Designing a minibinder against a Tol-pal system-associated acyl-CoA thioesterase

An exposed strand edge offers backbone hydrogen bonds, but a partner must reach them while also accommodating the aromatic, aliphatic and charged side chains nearby. That is the problem posed by this site on the Tol-pal system-associated acyl-CoA thioesterase from Rhodospirillales. A 68-residue minibinder meets it with its second strand, the flanking loops and its first helix. All structures and binding outcomes here are computed, not measured.

Target sequence: MNELRNGIHRLGLRIYFEDTDAGGIVYHANYLRYAERARSEALRTLGAPHAEMIATHHRMFVVRRANIDYERPARLDDWLVVTTRVLAIGAAQVTLDQTIWRDDVALVRIDLGLACIDAVSQRAARLPVPMRAALERMRVGGIADGPRAVEGT

Starting binder sequence: GPDYTITVKVKAPPAGEPDSDFRLTIEIDFDNASPTGEALVIIEPDNDNPRAERFARDLVRELWGVDA

Folding the sequences together gives this model.
């Protein structure tokens, strides 16, 4: 599973021994790795992979803020789905909702603030037009800037 | 002194509980630039759970590559 549907990107992954600690649950920092993979795959699916953002536009993302709720652990052999949707897009900032699910149960919820920076100066820089267009396709309420029903999962 | 600050507010479960029920708010305090140079990491747990600081430091390392 690696698909965009109704403005929400979904990445499926299996939990292996390497993901778990001695207590038999997924090590908590690994959920952030899964979220990062999901962001990368969302941009790739929309034709805006990180390599193009860096090589062609000299732009990269950094995390400025994260609100993370650990609600339930994942375990060996669990099938997880990471959902990614865009809550807000500024000139040089993006707010994402990323949630990690087992079936219909949320395990970890992430509200993430990303800043777009110039890869050389490392100062805030405007999102490239193609990257902004890609992100707009993941915006809650549809692709266009218009009133639309909130999409549920 | 440090070049930027990372502040982690941790709502931790009571000591001895599993890793569920952690809630973290992580913010980085810098101007319009990305974090470069020396970081000051401030961890503010809401109780005396001995795992709260390590839990937070691991996330800072994962998000920014900074040893806290």
């Amino acid at each position: 599973m690696n698909e965009l549907r109704n403005g929400i990107h979904r990445l499926g992954l299996r939990i292996y021994f390497e993901d778990t600690d001695a207590g038999g649950i997924v090590y908590h920092a690994n959920y952030l790795r899964y979220a990062e993979r999901a962001r990368s795959e969302a941009l790739r699916t929309l034709g805006a992979p990180h390599a193009e953002m860096i090589a062609t536009h000299h732009r990269m993302f950094v995390v400025r803020r994260a609100n993370i709720d650990y609600e339930r652990p994942a375990r060996l052999d669990d099938w997880l789905v990471v959902t990614t949707r865009v809550l807000a897009i500024g000139a040089a900032q993006v707010t994402l909702d990323q949630t990690i699910w087992r079936d219909d149960v949320a395990l970890v919820r992430i509200d993430l603030g990303l800043a777009c920076i110039d890869a050389v100066s490392q100062r805030a820089a405007r999102l490239p037009v193609p990257m902004r267009a890609a992100l707009e396709r993941m915006r809650v309420g549809g692709i266009a800037d218009g009133p639309r029903a909130v999409e549920g999962t | 002194g440090p070049d930027y600050t990372i502040t982690v507010k941790v709502k931790a479960p009571p000591a001895g509980e599993p890793d569920s029920d952690f809630r973290l708010t992580i913010e980085i305090d810098f101007d319009n630039a990305s974090p470069t140079g020396e970081a000051l990491v401030i961890i503010e747990p809401d109780n005396d759970n001995p795992r709260a600081e390590r839990f937070a430091r691991d996330l800072v390392r994962e998000l920014w590559g900074v040893d806290a």

Each round mutates the running best, which is initially the starting design. Mutated residues always belong to the binder.

Round 1. Problem: The binder's loop residue Ser20 grazes target Tyr70 and Glu71, while its Ala33 grazes target Gln122, Arg123 and Ala124. What do Ser20→Tyr and Ala33→Val do? Solution: The variant underperforms in silico and is dropped. Tyr20 lies against target Ile25 and Tyr70 through Pro73, and Val33 brushes target Ser121 and Gln122. Binder Asp58 gains a hydrogen bond to target His28, but binder Phe22 stops packing against target Tyr70, a loss that may outweigh the gains.

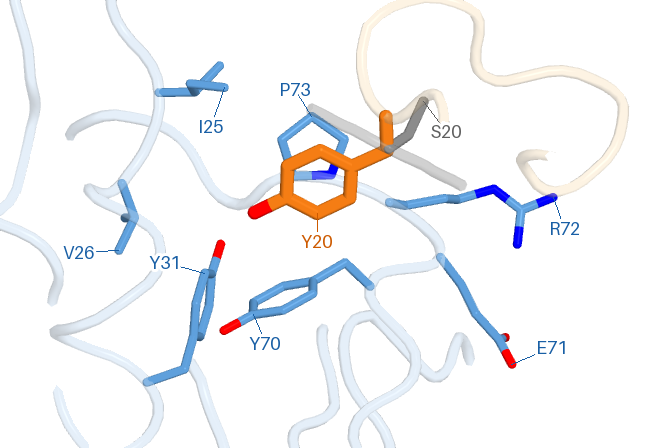
Ser20→Tyr, with the old side chain gray, the new one orange, and target Ile25, Val26, Tyr31 and Tyr70 through Pro73 blue. Dashes in these pictures mark polar contacts in a single prediction; the description keeps to bonds found in a majority of the models.

Round 2. Problem: In the binder's helix, Asp58 hydrogen-bonds to target Tyr27 and rests against it and His28. Binder Leu59 contacts target His28, Ala29, Leu32 and Tyr70. How do Asp58→Ser and Leu59→Val fare? Solution: Predicted binding is about the same, so the running best stays. Ser58 makes only glancing contact, and Val59 retains just target Leu32. The lost contacts appear dispensable, at least in this combination.

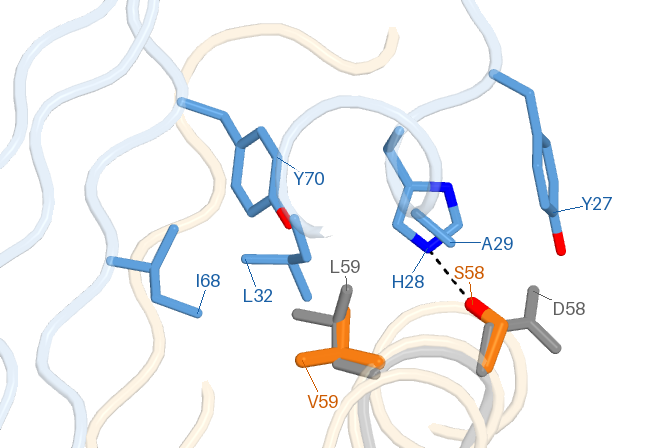
Asp58→Ser and Leu59→Val beside target Tyr27, His28, Ala29, Leu32, Ile68 and Tyr70.

Round 3. Problem: Binder Asp21 pairs its backbone with target Tyr70, and binder Asp58 contacts target Tyr27 and His28. What follows from Asp21→Ser and Asp58→Glu? Solution: The variant roughly ties in silico and is not kept. Ser21 only skims target His28, Glu58 has no lasting contact, and binder Trp64 leaves target Val63. New contacts may compensate, including binder Phe30 against that valine and a hydrogen bond from binder Thr36 to target Gln122.

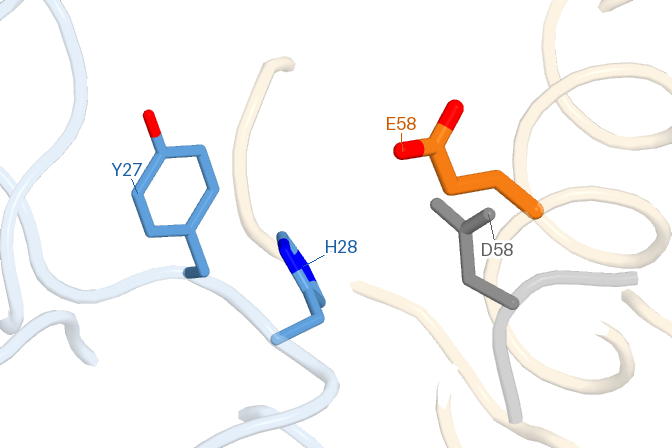
Asp58→Glu with target Tyr27 and His28.

Round 4. Problem: Binder Ser34 hydrogen-bonds to the backbone of target Gln122, loop to loop. Binder Trp64 covers target Val63 and bonds to its backbone. How do Ser34→Glu and Trp64→Tyr compare? Solution: This is expected to be a much weaker binder. Glu34 finds no steady partner, and Tyr64 keeps the hydrogen bond without the packing. Either loss could be responsible.

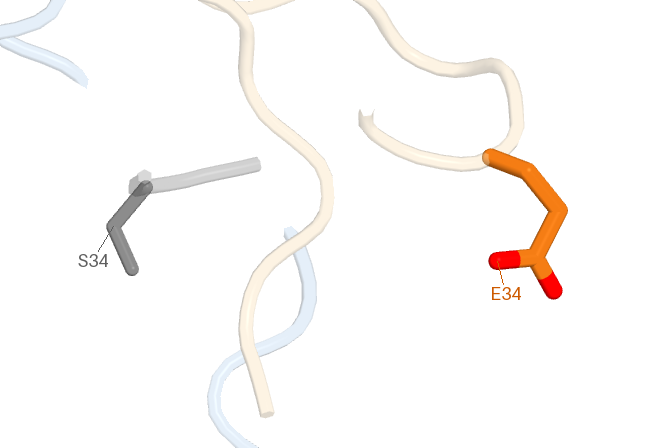
Ser34→Glu, with the old binder laid onto the new pose and no target residue near enough to draw.

Round 5. Problem: On the binder's strand, Phe22 pairs with and leans on target Tyr70, while Ile28 pairs with target Arg64. What happens with Phe22→Leu and Ile28→Arg? Solution: The pair underperforms by a wide margin in silico. Those contacts all persist, and Arg28 adds packing against target Arg64, so the contacts do not explain the drop. Neighbouring positive charges or the missing aromatic ring might contribute.

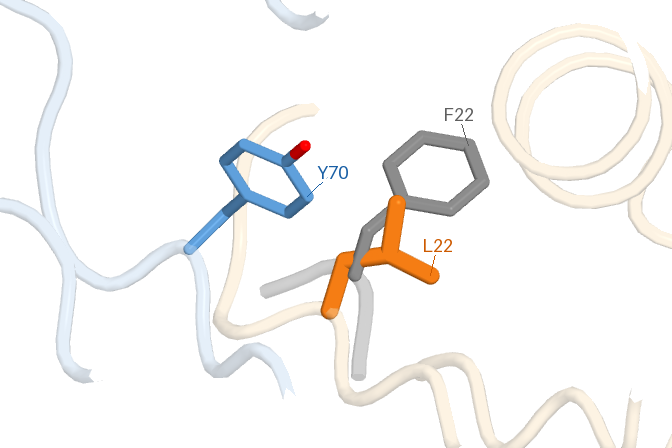
Phe22→Leu next to target Tyr70.

Round 6. Problem: Binder Arg23 forms a salt bridge with target Asp69. Its strand neighbour Leu24 pairs with target Ile68 and touches target Tyr70. What is the effect of Arg23→Tyr and Leu24→Ile? Solution: A far weaker binder is expected, and no reliable bound arrangement emerges. Tyrosine cannot replace the charge pair, and isoleucine's branch near the backbone may fit poorly, but their effects cannot be separated.

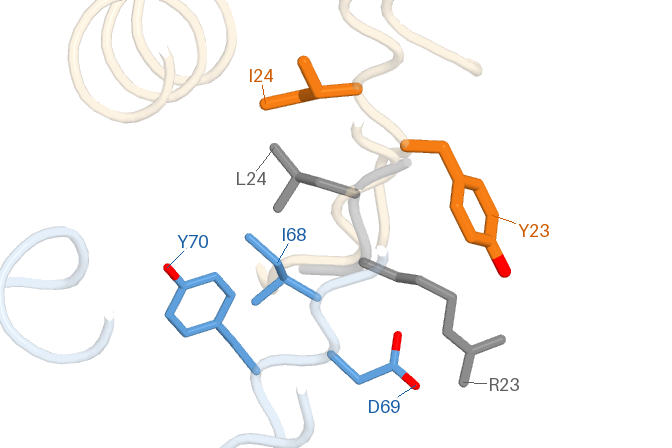
Arg23→Tyr and Leu24→Ile laid onto the earlier design's pose, with target Ile68, Asp69 and Tyr70.

Round 7. Problem: The binder's loop residue Asp31 just reaches target Arg64, and its Asp58 sits against target Tyr27 and His28. How does the design respond to Asp31→Trp and Asp58→Tyr? Solution: It underperforms severely in silico, leaving its placement uncertain. Serine and glutamate were tolerated at binder position 58, so aromatic bulk at either site is a likelier cause than the loss of Asp58 itself.

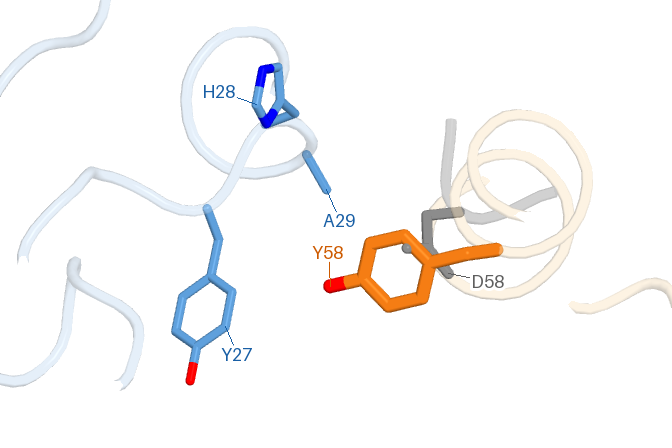
Asp58→Tyr near target Tyr27, His28 and Ala29.

Round 8. Problem: Binder Ile26 pairs with target Ala66. From the binder's helix, Phe55 contacts target His28 and Tyr70, its backbone bonding to the histidine. What do Ile26→Trp and Phe55→Gln bring? Solution: The result is expected to be a much weaker binder, with no trustworthy model of the complex. Tryptophan may crowd the paired strands, while glutamine gives up an aromatic surface.

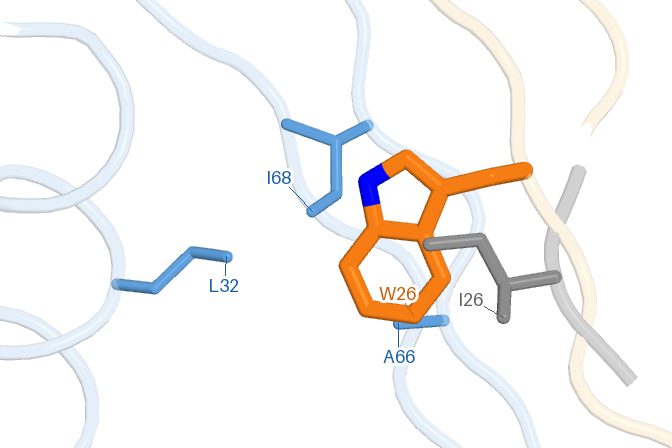
Ile26→Trp among target Leu32, Ala66 and Ile68.

Round 9. Problem: Binder Ile28 shares a backbone hydrogen bond with target Arg64, and binder Thr36, in a loop, skims target Gln122. Where do Ile28→Asp and Thr36→Arg leave the design? Solution: It greatly underperforms in silico and cannot be placed with confidence. Aspartate might seem a match for the target's arginine, but it is a poor strand former and may unsettle the pairing. Arg36 could also contribute.

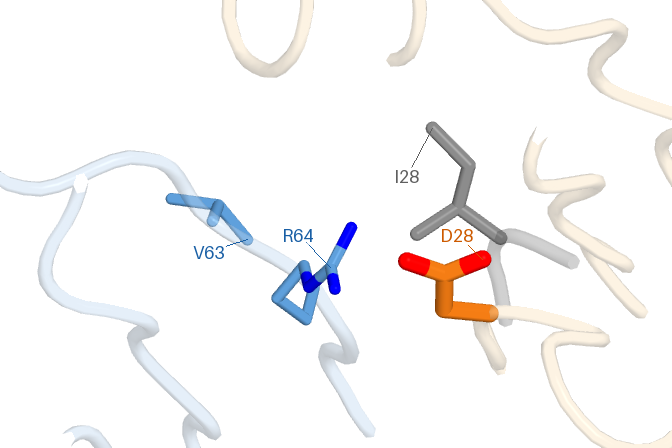
Ile28→Asp with target Val63 and Arg64.

Round 10. Problem: Binder Ile28 and Trp64 meet adjacent target residues, Arg64 and Val63 respectively. What comes of Ile28→Gln and Trp64→Tyr? Solution: Expected binding is far weaker, and the model settles on no dependable pose. Both replacements are more polar, which may weaken the binder's packing at this end of the strand.

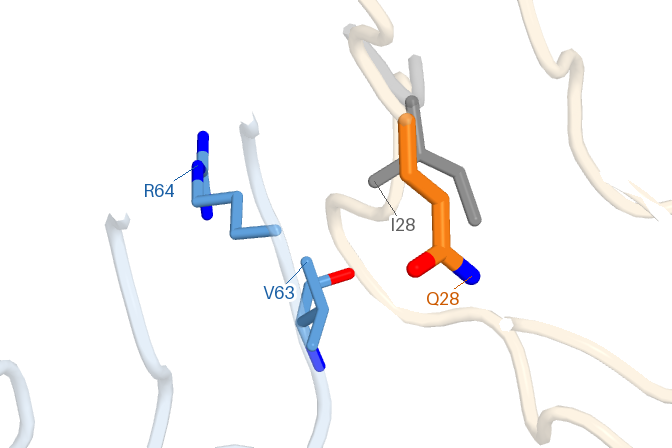
Ile28→Gln beside target Val63 and Arg64.

Round 11. Problem: In the binder's loop, Phe30 lies against target Arg64 and bonds to it through the backbone, while Ala33 brushes target Gln122 through Ala124. How do Phe30→Leu and Ala33→Ser perform? Solution: They underperform in silico. Leu30 keeps only the packing, and Ser33 has no stable contact. Binder Asp58 loses its bond to target Tyr27 and binder Trp64 releases target Val63, suggesting that the disturbance spreads beyond the loop.

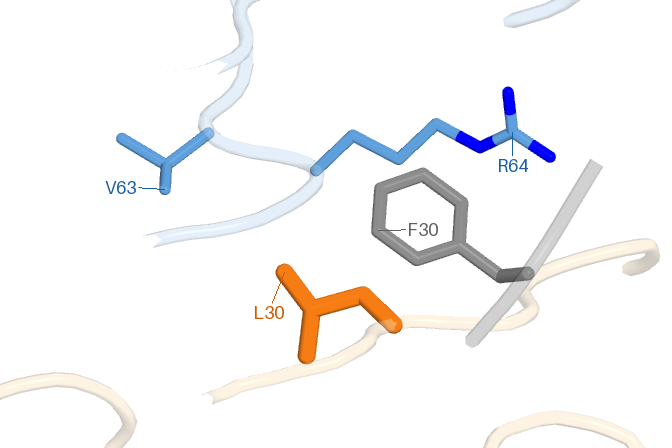
Phe30→Leu with target Val63 and Arg64, the old binder laid onto the new pose.

Round 12. Problem: Binder Asp21 pairs with target Tyr70, and binder Phe55 touches both that tyrosine and target His28. What results from Asp21→Tyr and Phe55→Asn? Solution: The variant is expected to be a far weaker binder. Tyr21 trades the backbone bond for packing along target Ile25 and Tyr70 through Pro73. Asn55 holds target His28 but loses Tyr70. The added surface apparently cannot make up for what is lost.

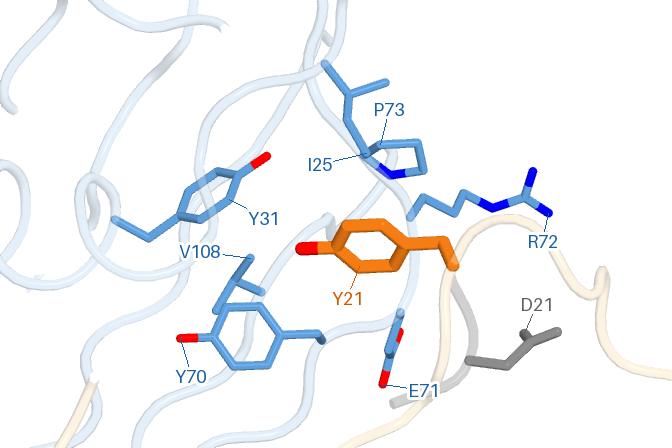
Asp21→Tyr with target Ile25, Tyr31, Tyr70 through Pro73 and Val108, the old binder laid onto the new pose.

Round 13. Problem: Binder Ile28 pairs with target Arg64, and binder Trp64 bonds to and covers target Val63. What if both stay hydrophobic, through Ile28→Leu and Trp64→Phe? Solution: The design underperforms heavily in silico, with no credible bound pose. Hydrophobicity alone seems insufficient. Isoleucine's strand-favoring shape, tryptophan's hydrogen-bonding indole, or both may matter.

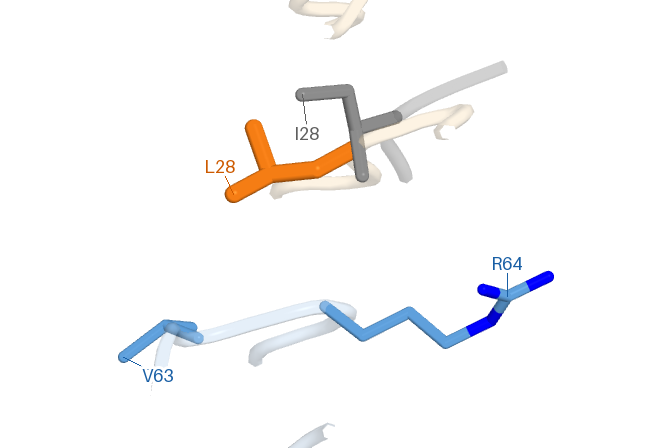
Ile28→Leu near target Val63 and Arg64.

Round 14. Problem: Starting from the same contacts with target Arg64 and Val63, what do Ile28→Trp and Trp64→Asn produce? Solution: A much weaker binder is expected. Its position is too uncertain to assign contacts, but a large ring on the binder's strand seems unable to stand in for the one removed from its helix.

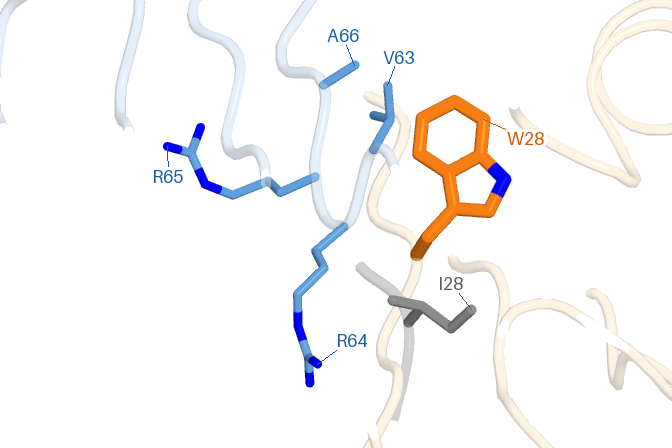
Ile28→Trp alongside target Val63, Arg64, Arg65 and Ala66.

Round 15. Problem: Binder Ile26 pairs with target Ala66, and binder Phe55 spans target His28 and Tyr70. How do Ile26→Gln and Phe55→His turn out? Solution: The variant underperforms in silico. Gln26 now pairs with target Ile68, and it hydrogen-bonds to and rests on target Tyr70. His55 keeps only packing against target His28. The new backbone partner suggests that the strand has slipped out of register.

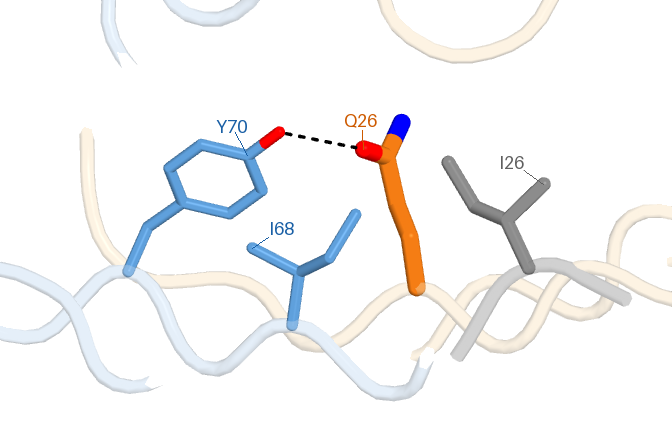
Ile26→Gln with target Ile68 and Tyr70, the old binder laid onto the new pose.

Round 16. Problem: Binder Phe22 pairs with and leans on target Tyr70, while binder Leu59 contacts target His28, Ala29, Leu32 and Tyr70. What do Phe22→Tyr and Leu59→Val do? Solution: The variant outperforms in silico and becomes the running best, carrying both mutations forward. Tyr22 keeps the same contacts, Val59 retains only target Leu32, and binder Ala33 settles against target Ala124. Val59 was part of a neutral pair in round 2, which hints that the tyrosine helps, though neither mutation is tested alone.

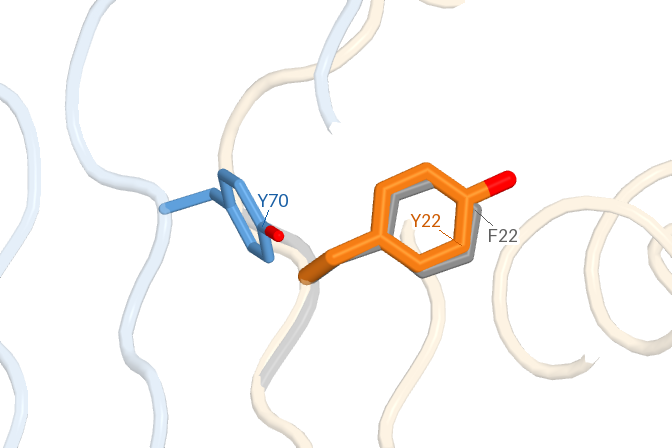
Phe22→Tyr beside target Tyr70.

Round 17. Problem: In the running best, the strand residue Glu27 grazes target Arg64 and Arg65, and Phe30 rests against target Arg64. What follows from Glu27→Asp and Phe30→Tyr? Solution: Predicted binding is essentially unchanged, and neither mutation is kept. Asp27 remains peripheral, Tyr30 swaps packing for a backbone hydrogen bond to target Arg64, and binder Thr36 meets target Gln122. These exchanges may cancel out.

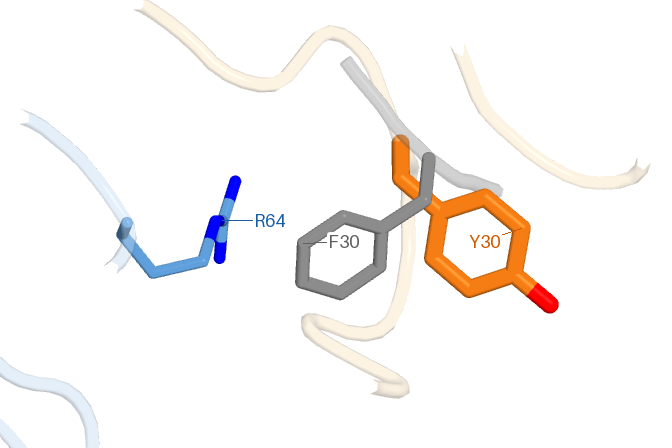
Phe30→Tyr with target Arg64.

Round 18. Problem: Binder Tyr22 meets target Tyr70 through both backbone and side chain, and binder Phe30 lies against target Arg64. How do Tyr22→Trp and Phe30→Ser fare? Solution: The variant is expected to be a stronger binder and becomes the running best. Trp22 preserves the contacts with target Tyr70. Ser30 and the backbone of binder Ala33 hydrogen-bond to target Arg64, and binder Ser34 gains contact with target Ile117. A broader ring, a better-seated loop, or both may explain the gain.

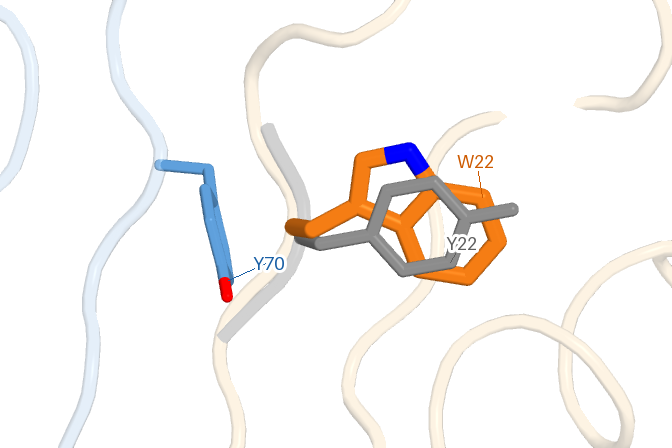
Tyr22→Trp next to target Tyr70.

The overall best is the round 18 design, which differs from the start by Phe22→Trp, Phe30→Ser and Leu59→Val. It is expected to be a far stronger binder than the start, and its interface is modelled with confidence.

Final binder sequence: GPDYTITVKVKAPPAGEPDSDWRLTIEIDSDNASPTGEALVIIEPDNDNPRAERFARDVVRELWGVDA

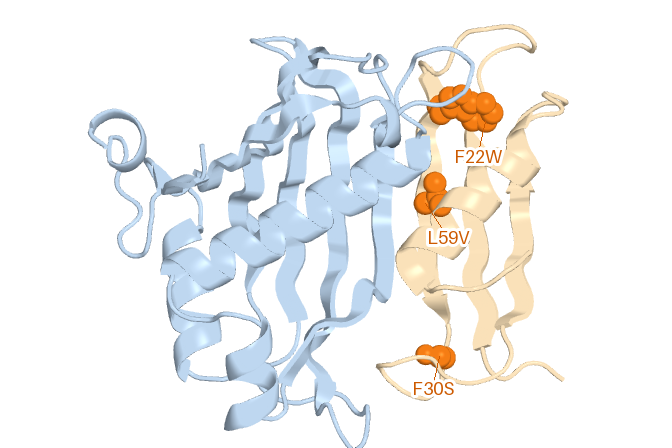
The whole final complex, with the target pale blue, the binder pale orange and the side chains that differ from the start as orange spheres.

The predictions favor a binder whose strand pairs with the target's from Arg64 to Tyr70, using the backbone at binder positions 21, 22, 24, 26 and 28. Around target Tyr70, they favor a large aromatic at binder position 22, supported by Leu24 and Phe55, with the binder's positive Arg23 facing target Asp69. In the best design's loop, small residues, Ser30, Ala33 and Ser34, fit against target Arg64, Ile117, Gln122 and Ala124. Its helix offers aliphatic Val59 and Leu63 to target Leu32, acidic Glu62 to target Arg33, and Trp64 to target Val63 for both packing and a hydrogen bond. Binder position 58 appears to tolerate several small or acidic polar side chains.

The predictions disfavor every variant that replaces binder Ile26, Ile28, Phe55 or Trp64, even conservatively, as well as the one that replaces Arg23 and Leu24. They also disfavor the variants with new aromatic bulk at binder positions 20, 21, 31 or 58, or glutamate at 34. Because the mutations come in pairs, each of these preferences is an inference from combinations.